# Fitting a nanobody to a YdhG-like protein

The target is a YdhG-like domain-containing protein from Octadecabacter. The site consists of two helical stretches and nearby loops.

Target sequence: MTYAFTSNDARDAFAAFPPRSRTTLMAVRAMIFDIAAAFPPDQNIGCLKETTKWGQPSYATPDTKFATPIRLGLSKADDPAIFTHCQSTVMADFRALAPPELKFDGNRAVHLLNNHPPKLNELAPLIRAALTYRL

Starting nanobody: DVQLVESGGGLVQPGGSLRLSCAASGFTISDYVTGWFRQAPGKEREFIGTILGPFNLIWYAVSEKGRFTISRDNSKNTLYLQMNSLRPEDTAVYYCARVGLNYYGLVTYYWGQGTLVTVSS

Backbone model:
């Protein structure tokens, strides 16, 4: 595993996900970290921090507050889901440009359906926009 | 031990092309963010571009638009930089790097030793 857990609560939240959804959400976690590491030095977003919010792994940059938090969890159907803050524009902006087969819960979540899994590369614009939201 | 060894540098005329290689050992290149940087004499090290691990997403510095291409060969654990239409201002030591985040979420680098590219008549 490329990125070790630094939060016991986040580790435990991932361990509690159903196995198929856990596999997908661990890959999204890796993408969040890879994207955070890949910004050019002149686009410093600050320090990526993994915590939990409402029992869900949560990713933000509390030192700069540039990111709007990204949360990882499950839909009501136990599919993997990415949540963003309901008052941010990042999910709505992503939905406007996203492939039409992606499933959204309004402006708050995108569902990563286990029976029709998306290519994770399609999520990179959402993650990048969230991490730079107030940059 | 994590090691990155650049090769392929040398003297090239303006307008020419050169391909740099970065042989990685101690880690699987497709699992990590890796990239290319350069440092001209008397200047700060400059970002060229990165490739994001298993996602195969490539990000370039705006200033390098269209002339430089990053690729990798996972079977050889090797990263490449193809440089075309070279100009004298591209003269620099070229470095590959593995990029990561430390415990505190700060960006960290494992650098190679560099390979010199000289663009001159």
């Amino acid at each position: 595993m490329t990125y070790a857990f630094t939060s016991n609560d986040a580790r435990d939240a991932f361990a509690a996900f159903p196995p198929r959804s856990r596999t997908t959400l661990m890959a999204v976690r890796a993408m969040i970290f890879d994207i955070a590491a890949a910004f050019p030095p002149d686009q410093n977003i600050g320090c990526l921090k993994e915590t939990t919010k409402w029992g869900q792994p949560s990713y933000a940059t509390p030192d700069t507050k540039f990111a709007t938090p990204i949360r990882l969890g499950l839909s009501k159907a136990d599919d993997p889901a990415i949540f963003t803050h309901c008052q941010s524009t990042v999910m709505a902006d992503f939905r406007a440009l996203a492939p039409p087969e992606l499933k959204f819960d309004g402006n708050r979540a995108v569902h990563l359906l286990n029976n029709h899994p998306p290519k994770l590369n399609e999520l990179a614009p959402l993650i990048r926009a969230a991490l730079t939201y107030r940059l | 031990d994590v090691q990155l060894v650049e090769s392929g540098g040398g003297l090239v005329q303006p307008g020419g092309s050169l391909r740099l290689s970065c042989a990685a050992s101690g880690f699987t290149i497709s699992d990590y963010v890796t990239g290319w940087f350069r440092q001209a004499p008397g200047k700060e090290r400059e970002f060229i571009g990165t490739i994001l691990g298993p996602f195969n997403l490539i990000w370039y510095a705006v200033s390098e638009k269209g002339r430089f291409t990053i690729s990798r060969d996972n079977s050889k654990n090797t990263l490449y930089l193809q440089m075309n239409s070279l100009r004298p201002e591209d003269t620099a030591v070229y470095y590959c790097a593995r990029v990561g985040l430390n415990y505190y979420g700060l960006v960290t680098y494992y650098w190679g030793q560099g390979t010199l590219v000289t663009v001159s008549s």

Every structure and binding outcome here comes from computation, not from experiment. Residues are numbered sequentially along each chain, rather than by an antibody scheme. Substitutions are always in the nanobody, whose binding loops are CDR1, CDR2 and CDR3. Each design is made from, and compared with, the running best, initially the starting nanobody.

## Where CDR2 and CDR3 meet the target

Problem. Thr50 in CDR2 only grazes target Ala38, as Gly100 in CDR3 does target Ala37. What follows from Thr50Met with Gly100Tyr?

Solution. The design is predicted to bind far worse, and no reliable complex emerges. There may be too little room for large side chains beside the helix, though either substitution could be responsible.

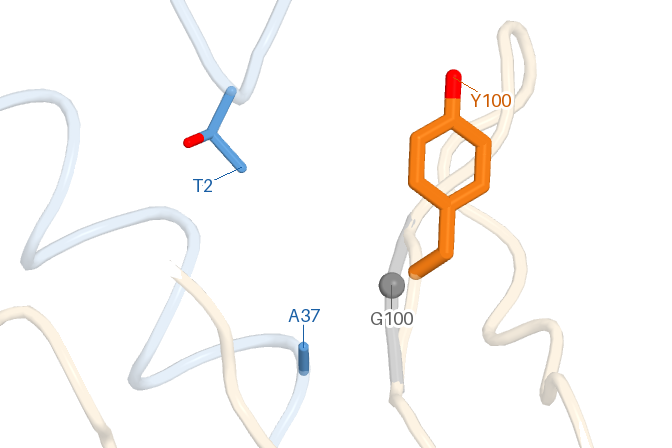
Gly100Tyr is overlaid on the earlier pose, with the old residue gray, the new one orange, and target Thr2 and Ala37 blue. The close-ups each come from a single predicted structure, whose polar contacts are dashed; the discussion ignores those that don't recur across predictions.

Problem. Pro54 in CDR2 brushes target Asp34, and Gly105 in CDR3 hydrogen-bonds with target Leu48, backbone to backbone. How does Pro54Tyr with Gly105Thr fare?

Solution. Predicted affinity decreases sharply, leaving no dependable pose to inspect. Proline and glycine both have unusual backbone preferences, so replacing either may reshape its loop.

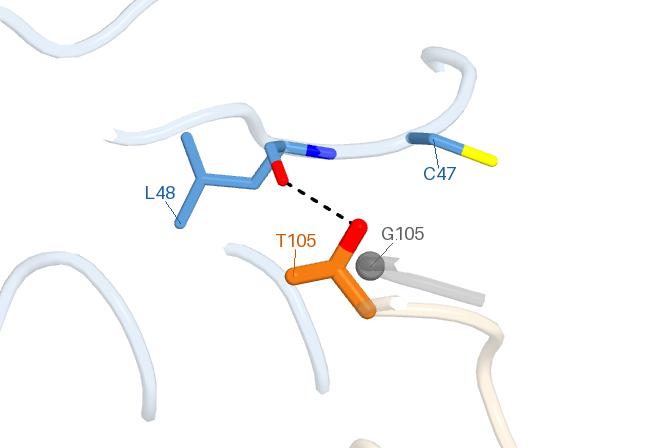
Gly105Thr is shown beside target Cys47 and Leu48.

Problem. Gly53 in CDR2 makes no consistent contact, while Tyr103 in CDR3 rests against target Thr6. What do Gly53Asn and Tyr103Val do together?

Solution. The pair is predicted to be very damaging, and the nanobody's placement becomes uncertain. Valine may fall short of target Thr6, or asparagine may strain CDR2.

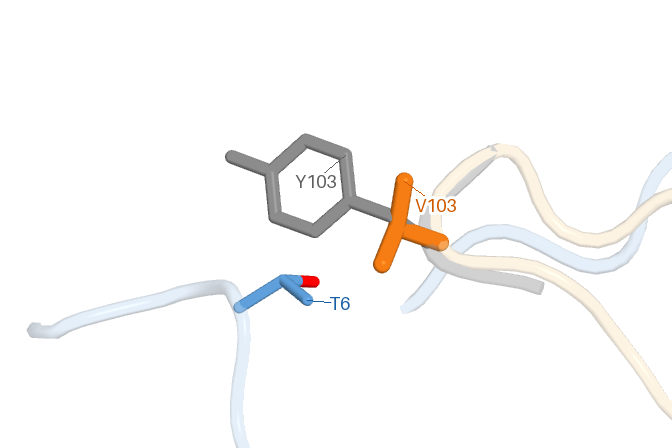
Tyr103Val is shown with target Thr6.

## CDR2 and the target helices

Problem. Leu52 lies against target Asp34, Ile35 and Ala38. What is the effect of Leu52Glu alone?

Solution. Predicted affinity is much lower, with no convincing bound arrangement. Glutamate probably buries a charge among nonpolar groups while being repelled by target Asp34.

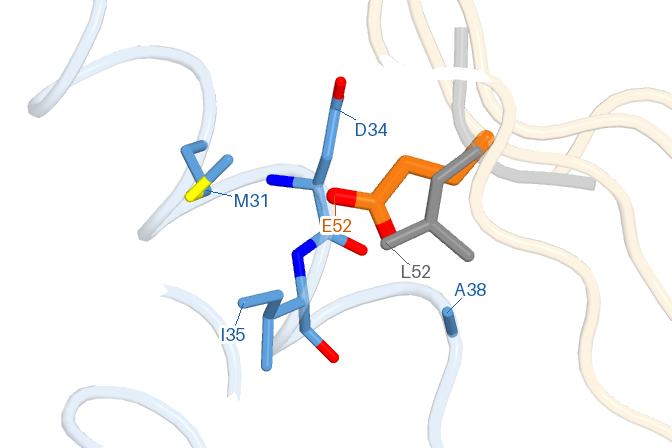
Leu52Glu is overlaid on the earlier pose near target Met31, Asp34, Ile35 and Ala38.

Problem. Trp59 covers target Ile35, Ala38 and Arg128. How does Trp59Tyr compare?

Solution. It underperforms badly in silico and cannot be placed with confidence. Aromatic character alone seems insufficient: tryptophan's broader, fused rings may be needed to span both helices.

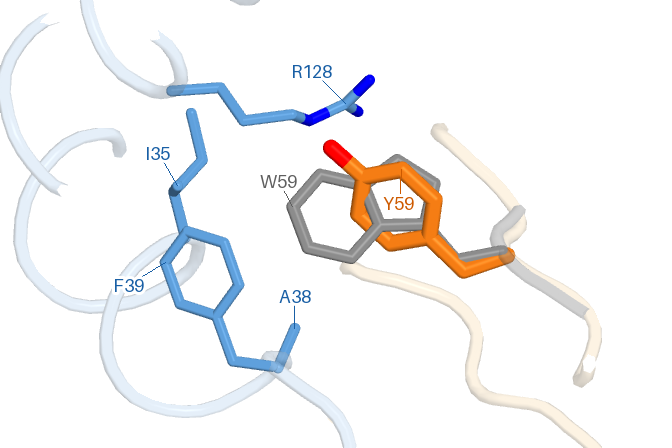
Trp59Tyr is overlaid on the earlier pose near target Ile35, Ala38, Phe39 and Arg128.

Problem. Leu57 leans on target Asn121. What happens with Leu57Asp?

Solution. This design is predicted to bind much worse and yields no trustworthy pose. Although its target neighbor is polar, a short, charged aspartate probably loses packing and is costly to strip of water.

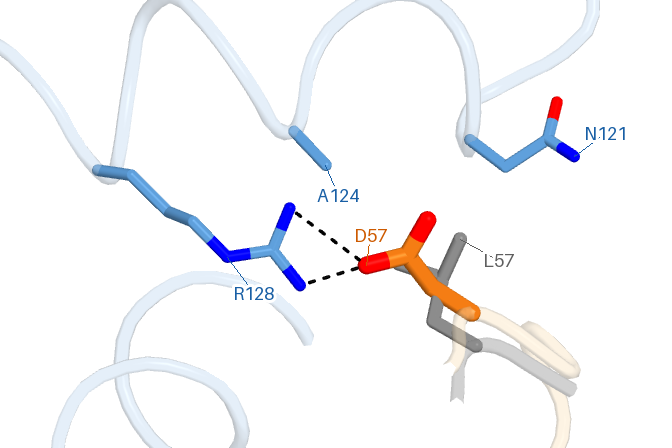
Leu57Asp is shown near target Asn121, Ala124 and Arg128.

## CDR1 and the neighboring loops

Problem. The running best is still the starting nanobody. Its Tyr32 in CDR1 has no stable contact, and Leu106 in CDR3 sits against target Cys47. What comes of Tyr32Gln with Leu106Arg?

Solution. Predicted affinity increases, and both substitutions enter the running best. Gln32 grazes target Met1, and Arg106 keeps the Cys47 contact. Nanobody Leu101 and Val107 gain contacts with target Ala36 and Ala37, respectively, while nanobody Phe55 loses its contact with target Ala30 and its backbone hydrogen bond to target Asn121. CDR3 may settle closer to the helix, but neither substitution can be credited alone.

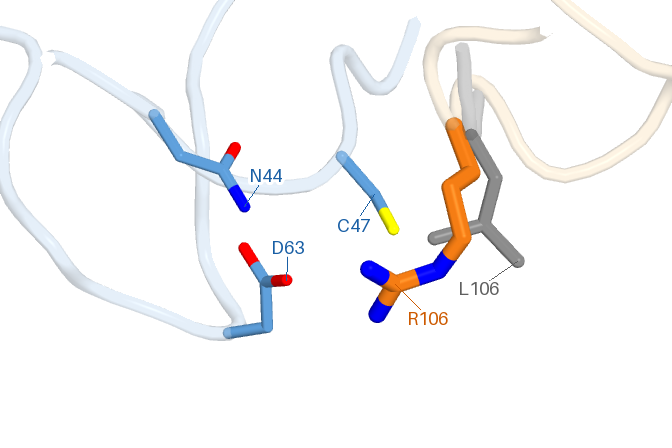
Leu106Arg is shown with target Asn44, Cys47 and Asp63.

Problem. Asp31 in CDR1 now shares a backbone hydrogen bond with target Met1, and Leu57 still meets target Asn121. How does Asp31Glu with Leu57Phe perform?

Solution. It greatly underperforms in silico. Phe57 keeps target Asn121 and adds Ala124, but Glu31 makes no lasting contact, and nanobody Val107 loses target Ala37. The bulkier ring may shift the nanobody, although Glu31 could also contribute.

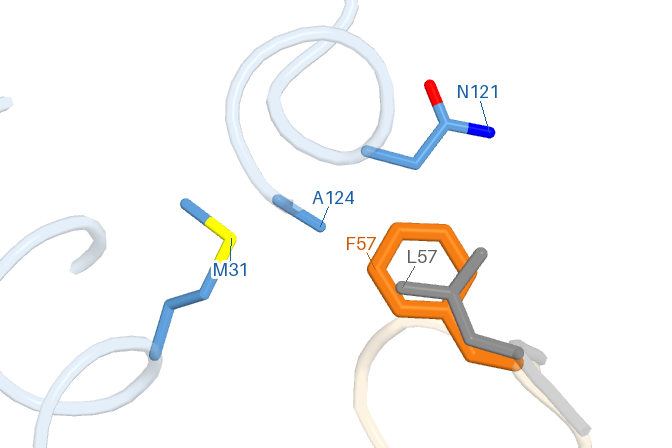
Leu57Phe is shown with target Met31, Asn121 and Ala124.

Problem. Val33 in CDR1 nestles against target Asp34 and Ala38, while Tyr109 in CDR3 skims target Phe39 and Pro41. What results from Val33Trp with Tyr109Lys?

Solution. Predicted affinity is far lower, and no credible complex is found. Tryptophan may well overfill the space beside the helix, but lysine's effect cannot be separated out.

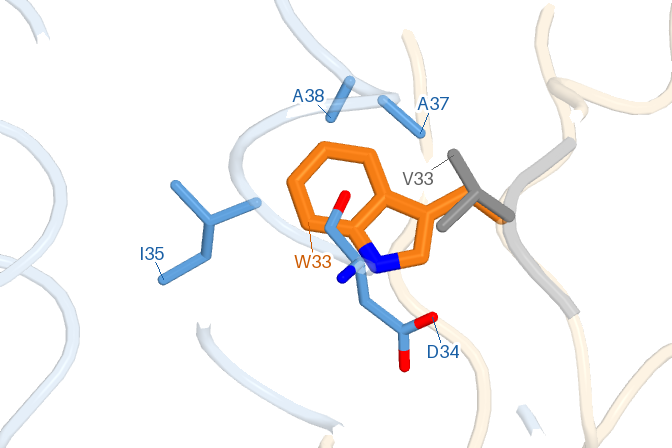
Val33Trp is overlaid on the earlier pose near target Asp34, Ile35, Ala37 and Ala38.

Problem. Asp31 has its backbone bond with target Met1, and Arg106 touches target Cys47. What if Asp31Glu is paired with Arg106Leu?

Solution. The design is predicted to bind worse. Glu31 only brushes target Met1, while Leu106 retains the Cys47 contact. Both designs containing Glu31 lose the backbone bond, which casts suspicion on that substitution without isolating it.

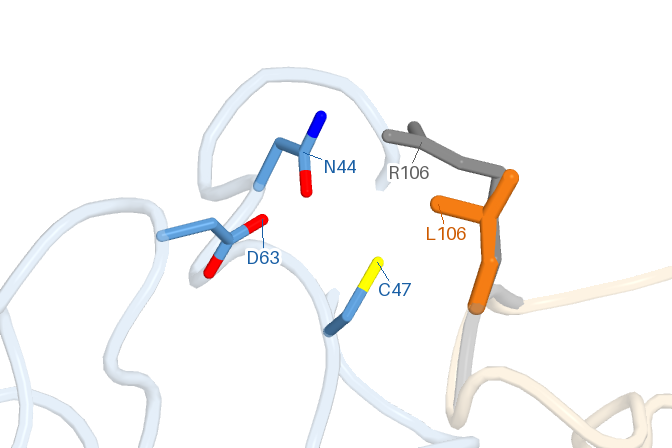
Arg106Leu is shown with target Asn44, Cys47 and Asp63.

## The helix face and its adjoining loop

Problem. Phe55 in CDR2 lies against target Met31, Asp34 and Leu120. What does Phe55Tyr change?

Solution. The substitution is predicted to be advantageous and joins the running best. Tyr55 keeps those contacts and adds hydrogen bonds to target Asp34 and the backbone of target Met31. Nanobody Tyr109 also settles against target Pro41. The likely benefit is a hydroxyl that finds polar partners without sacrificing the ring's packing.

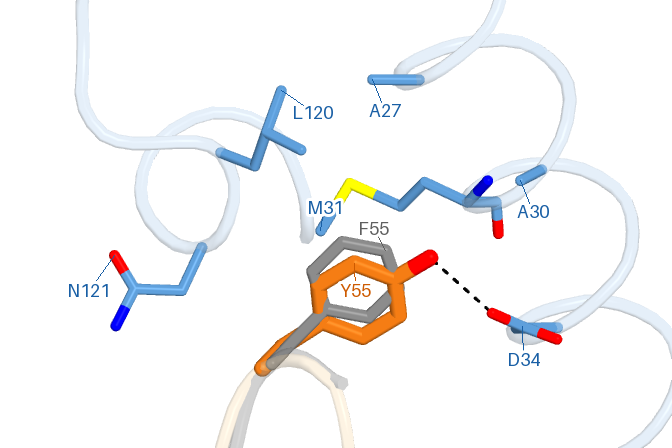
Phe55Tyr is shown among target residues including Met31, Asp34 and Leu120.

Problem. With Tyr109 now resting on target Pro41, how does Tyr109Leu fare?

Solution. Predicted affinity decreases. Leu109 still meets target Pro41, so the contacts do not explain the loss. A flat aromatic face may simply fit the proline ring better.

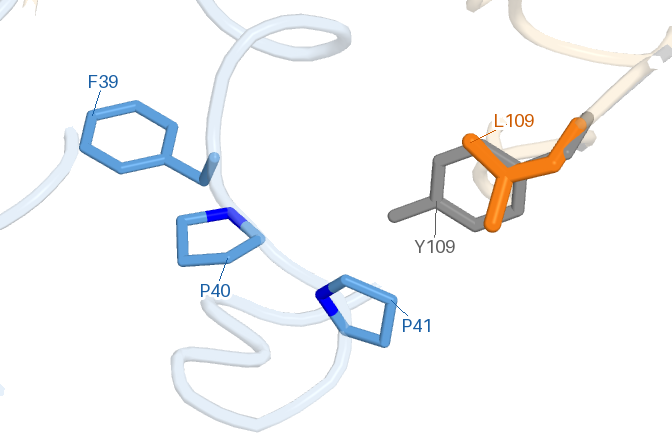
Tyr109Leu is shown beside target Phe39, Pro40 and Pro41.

Problem. Val107 in CDR3 contacts target Ala37. What follows from Val107Tyr?

Solution. The design underperforms in silico. Tyr107 touches target Ala37 and Phe39 and hydrogen-bonds to the backbones of target Ala36 and Phe39, while nanobody Thr50 gains contact with target Ala38. However, the backbone bond between nanobody Gly105 and target Leu48 disappears. The larger residue may displace CDR3, costing more than its new contacts return.

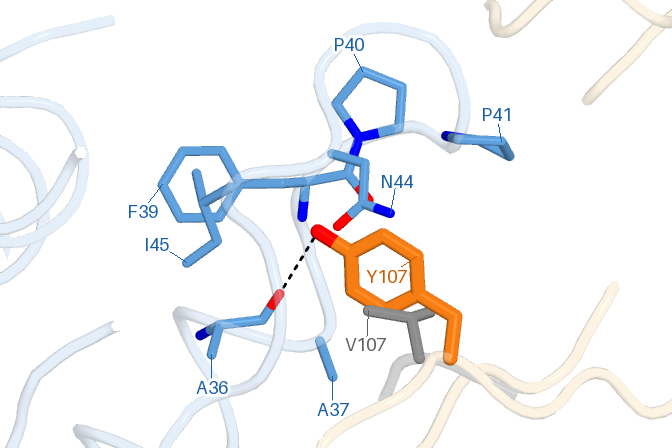
Val107Tyr is shown among target residues including Ala36, Ala37 and Phe39.

Problem. Trp59 spans target Ile35, Ala38 and Arg128, and Arg106 adjoins target Cys47. What do Trp59Asp and Arg106Ile do together?

Solution. They are predicted to be severely damaging. Asp59 forms a salt bridge with target Arg128 but gives up the tryptophan's packing, while Ile106 keeps the Cys47 contact. Nanobody Leu101, Val107 and Tyr109 lose target Ala36, Ala37 and Pro41, respectively, although framework Phe47 picks up that proline. Given the Trp59Tyr result, losing the broad ring system is the likelier cause.

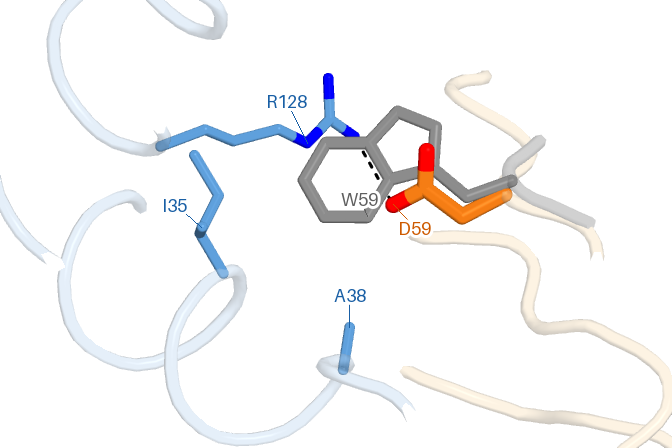
Trp59Asp is shown with target Ile35, Ala38 and Arg128.

Problem. Tyr55 hydrogen-bonds with target Met31 and Asp34 and touches Leu120, while Leu57 meets target Asn121. How does Tyr55Phe with Leu57Ile compare?

Solution. Predicted affinity is lower. Phe55 still touches target Met31 and Asp34 but loses the hydrogen bonds and the Leu120 contact, while Ile57 keeps target Asn121. This agrees with the earlier benefit of the hydroxyl, though isoleucine's own effect is unknown.

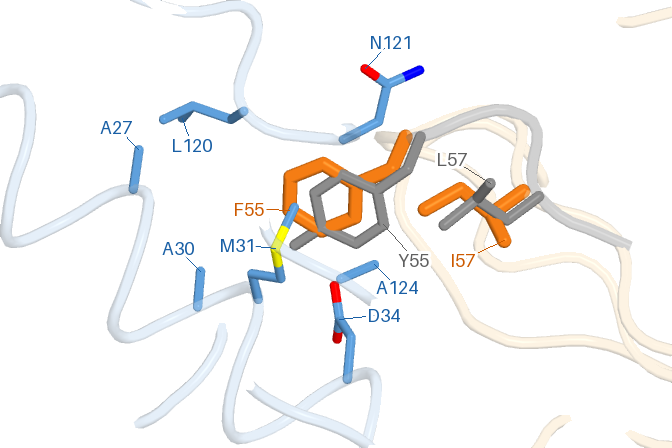
Tyr55Phe and Leu57Ile are shown among target residues including Met31, Asp34, Leu120 and Asn121.

## The whole interface

The best design overall carries Tyr32Gln, Phe55Tyr and Leu106Arg. It is predicted to bind far better than the starting nanobody, with a confidently modelled interface.

Final nanobody: DVQLVESGGGLVQPGGSLRLSCAASGFTISDQVTGWFRQAPGKEREFIGTILGPYNLIWYAVSEKGRFTISRDNSKNTLYLQMNSLRPEDTAVYYCARVGLNYYGRVTYYWGQGTLVTVSS

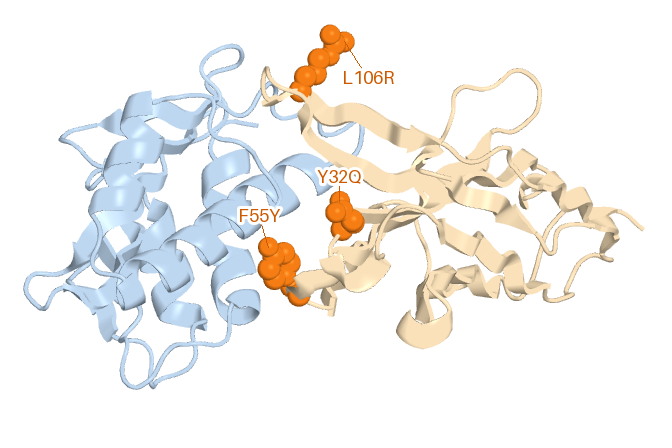
The final complex shows the target in pale blue and the nanobody in pale orange, with side chains that differ from the start as orange spheres.

The predictions favor a close, largely nonpolar fit over the target helix from Met31 to Ala38. On the nanobody, that means uncharged leucines at 52 and 57, a broad tryptophan at 59, and a tyrosine at 55 that both packs and hydrogen-bonds. Compact Val33, together with Val99 and Leu101, completes this surface.

Along the adjoining target loop, they favor an aromatic ring at nanobody position 109 against target Pro41, valine over tyrosine at 107, and an intact backbone bond from nanobody Gly105 to target Leu48. The nanobody's Gln32 and Arg106 are supported only as a pair.

They disfavor negative charge at nanobody positions 52 and 57 and smaller residues at 59. Paired substitutions also suggest caution about adding bulk at 33, 50, 57 or 100, or replacing loop glycines and proline. A new hydrogen bond or salt bridge is not expected to help here when it costs established packing or backbone pairing.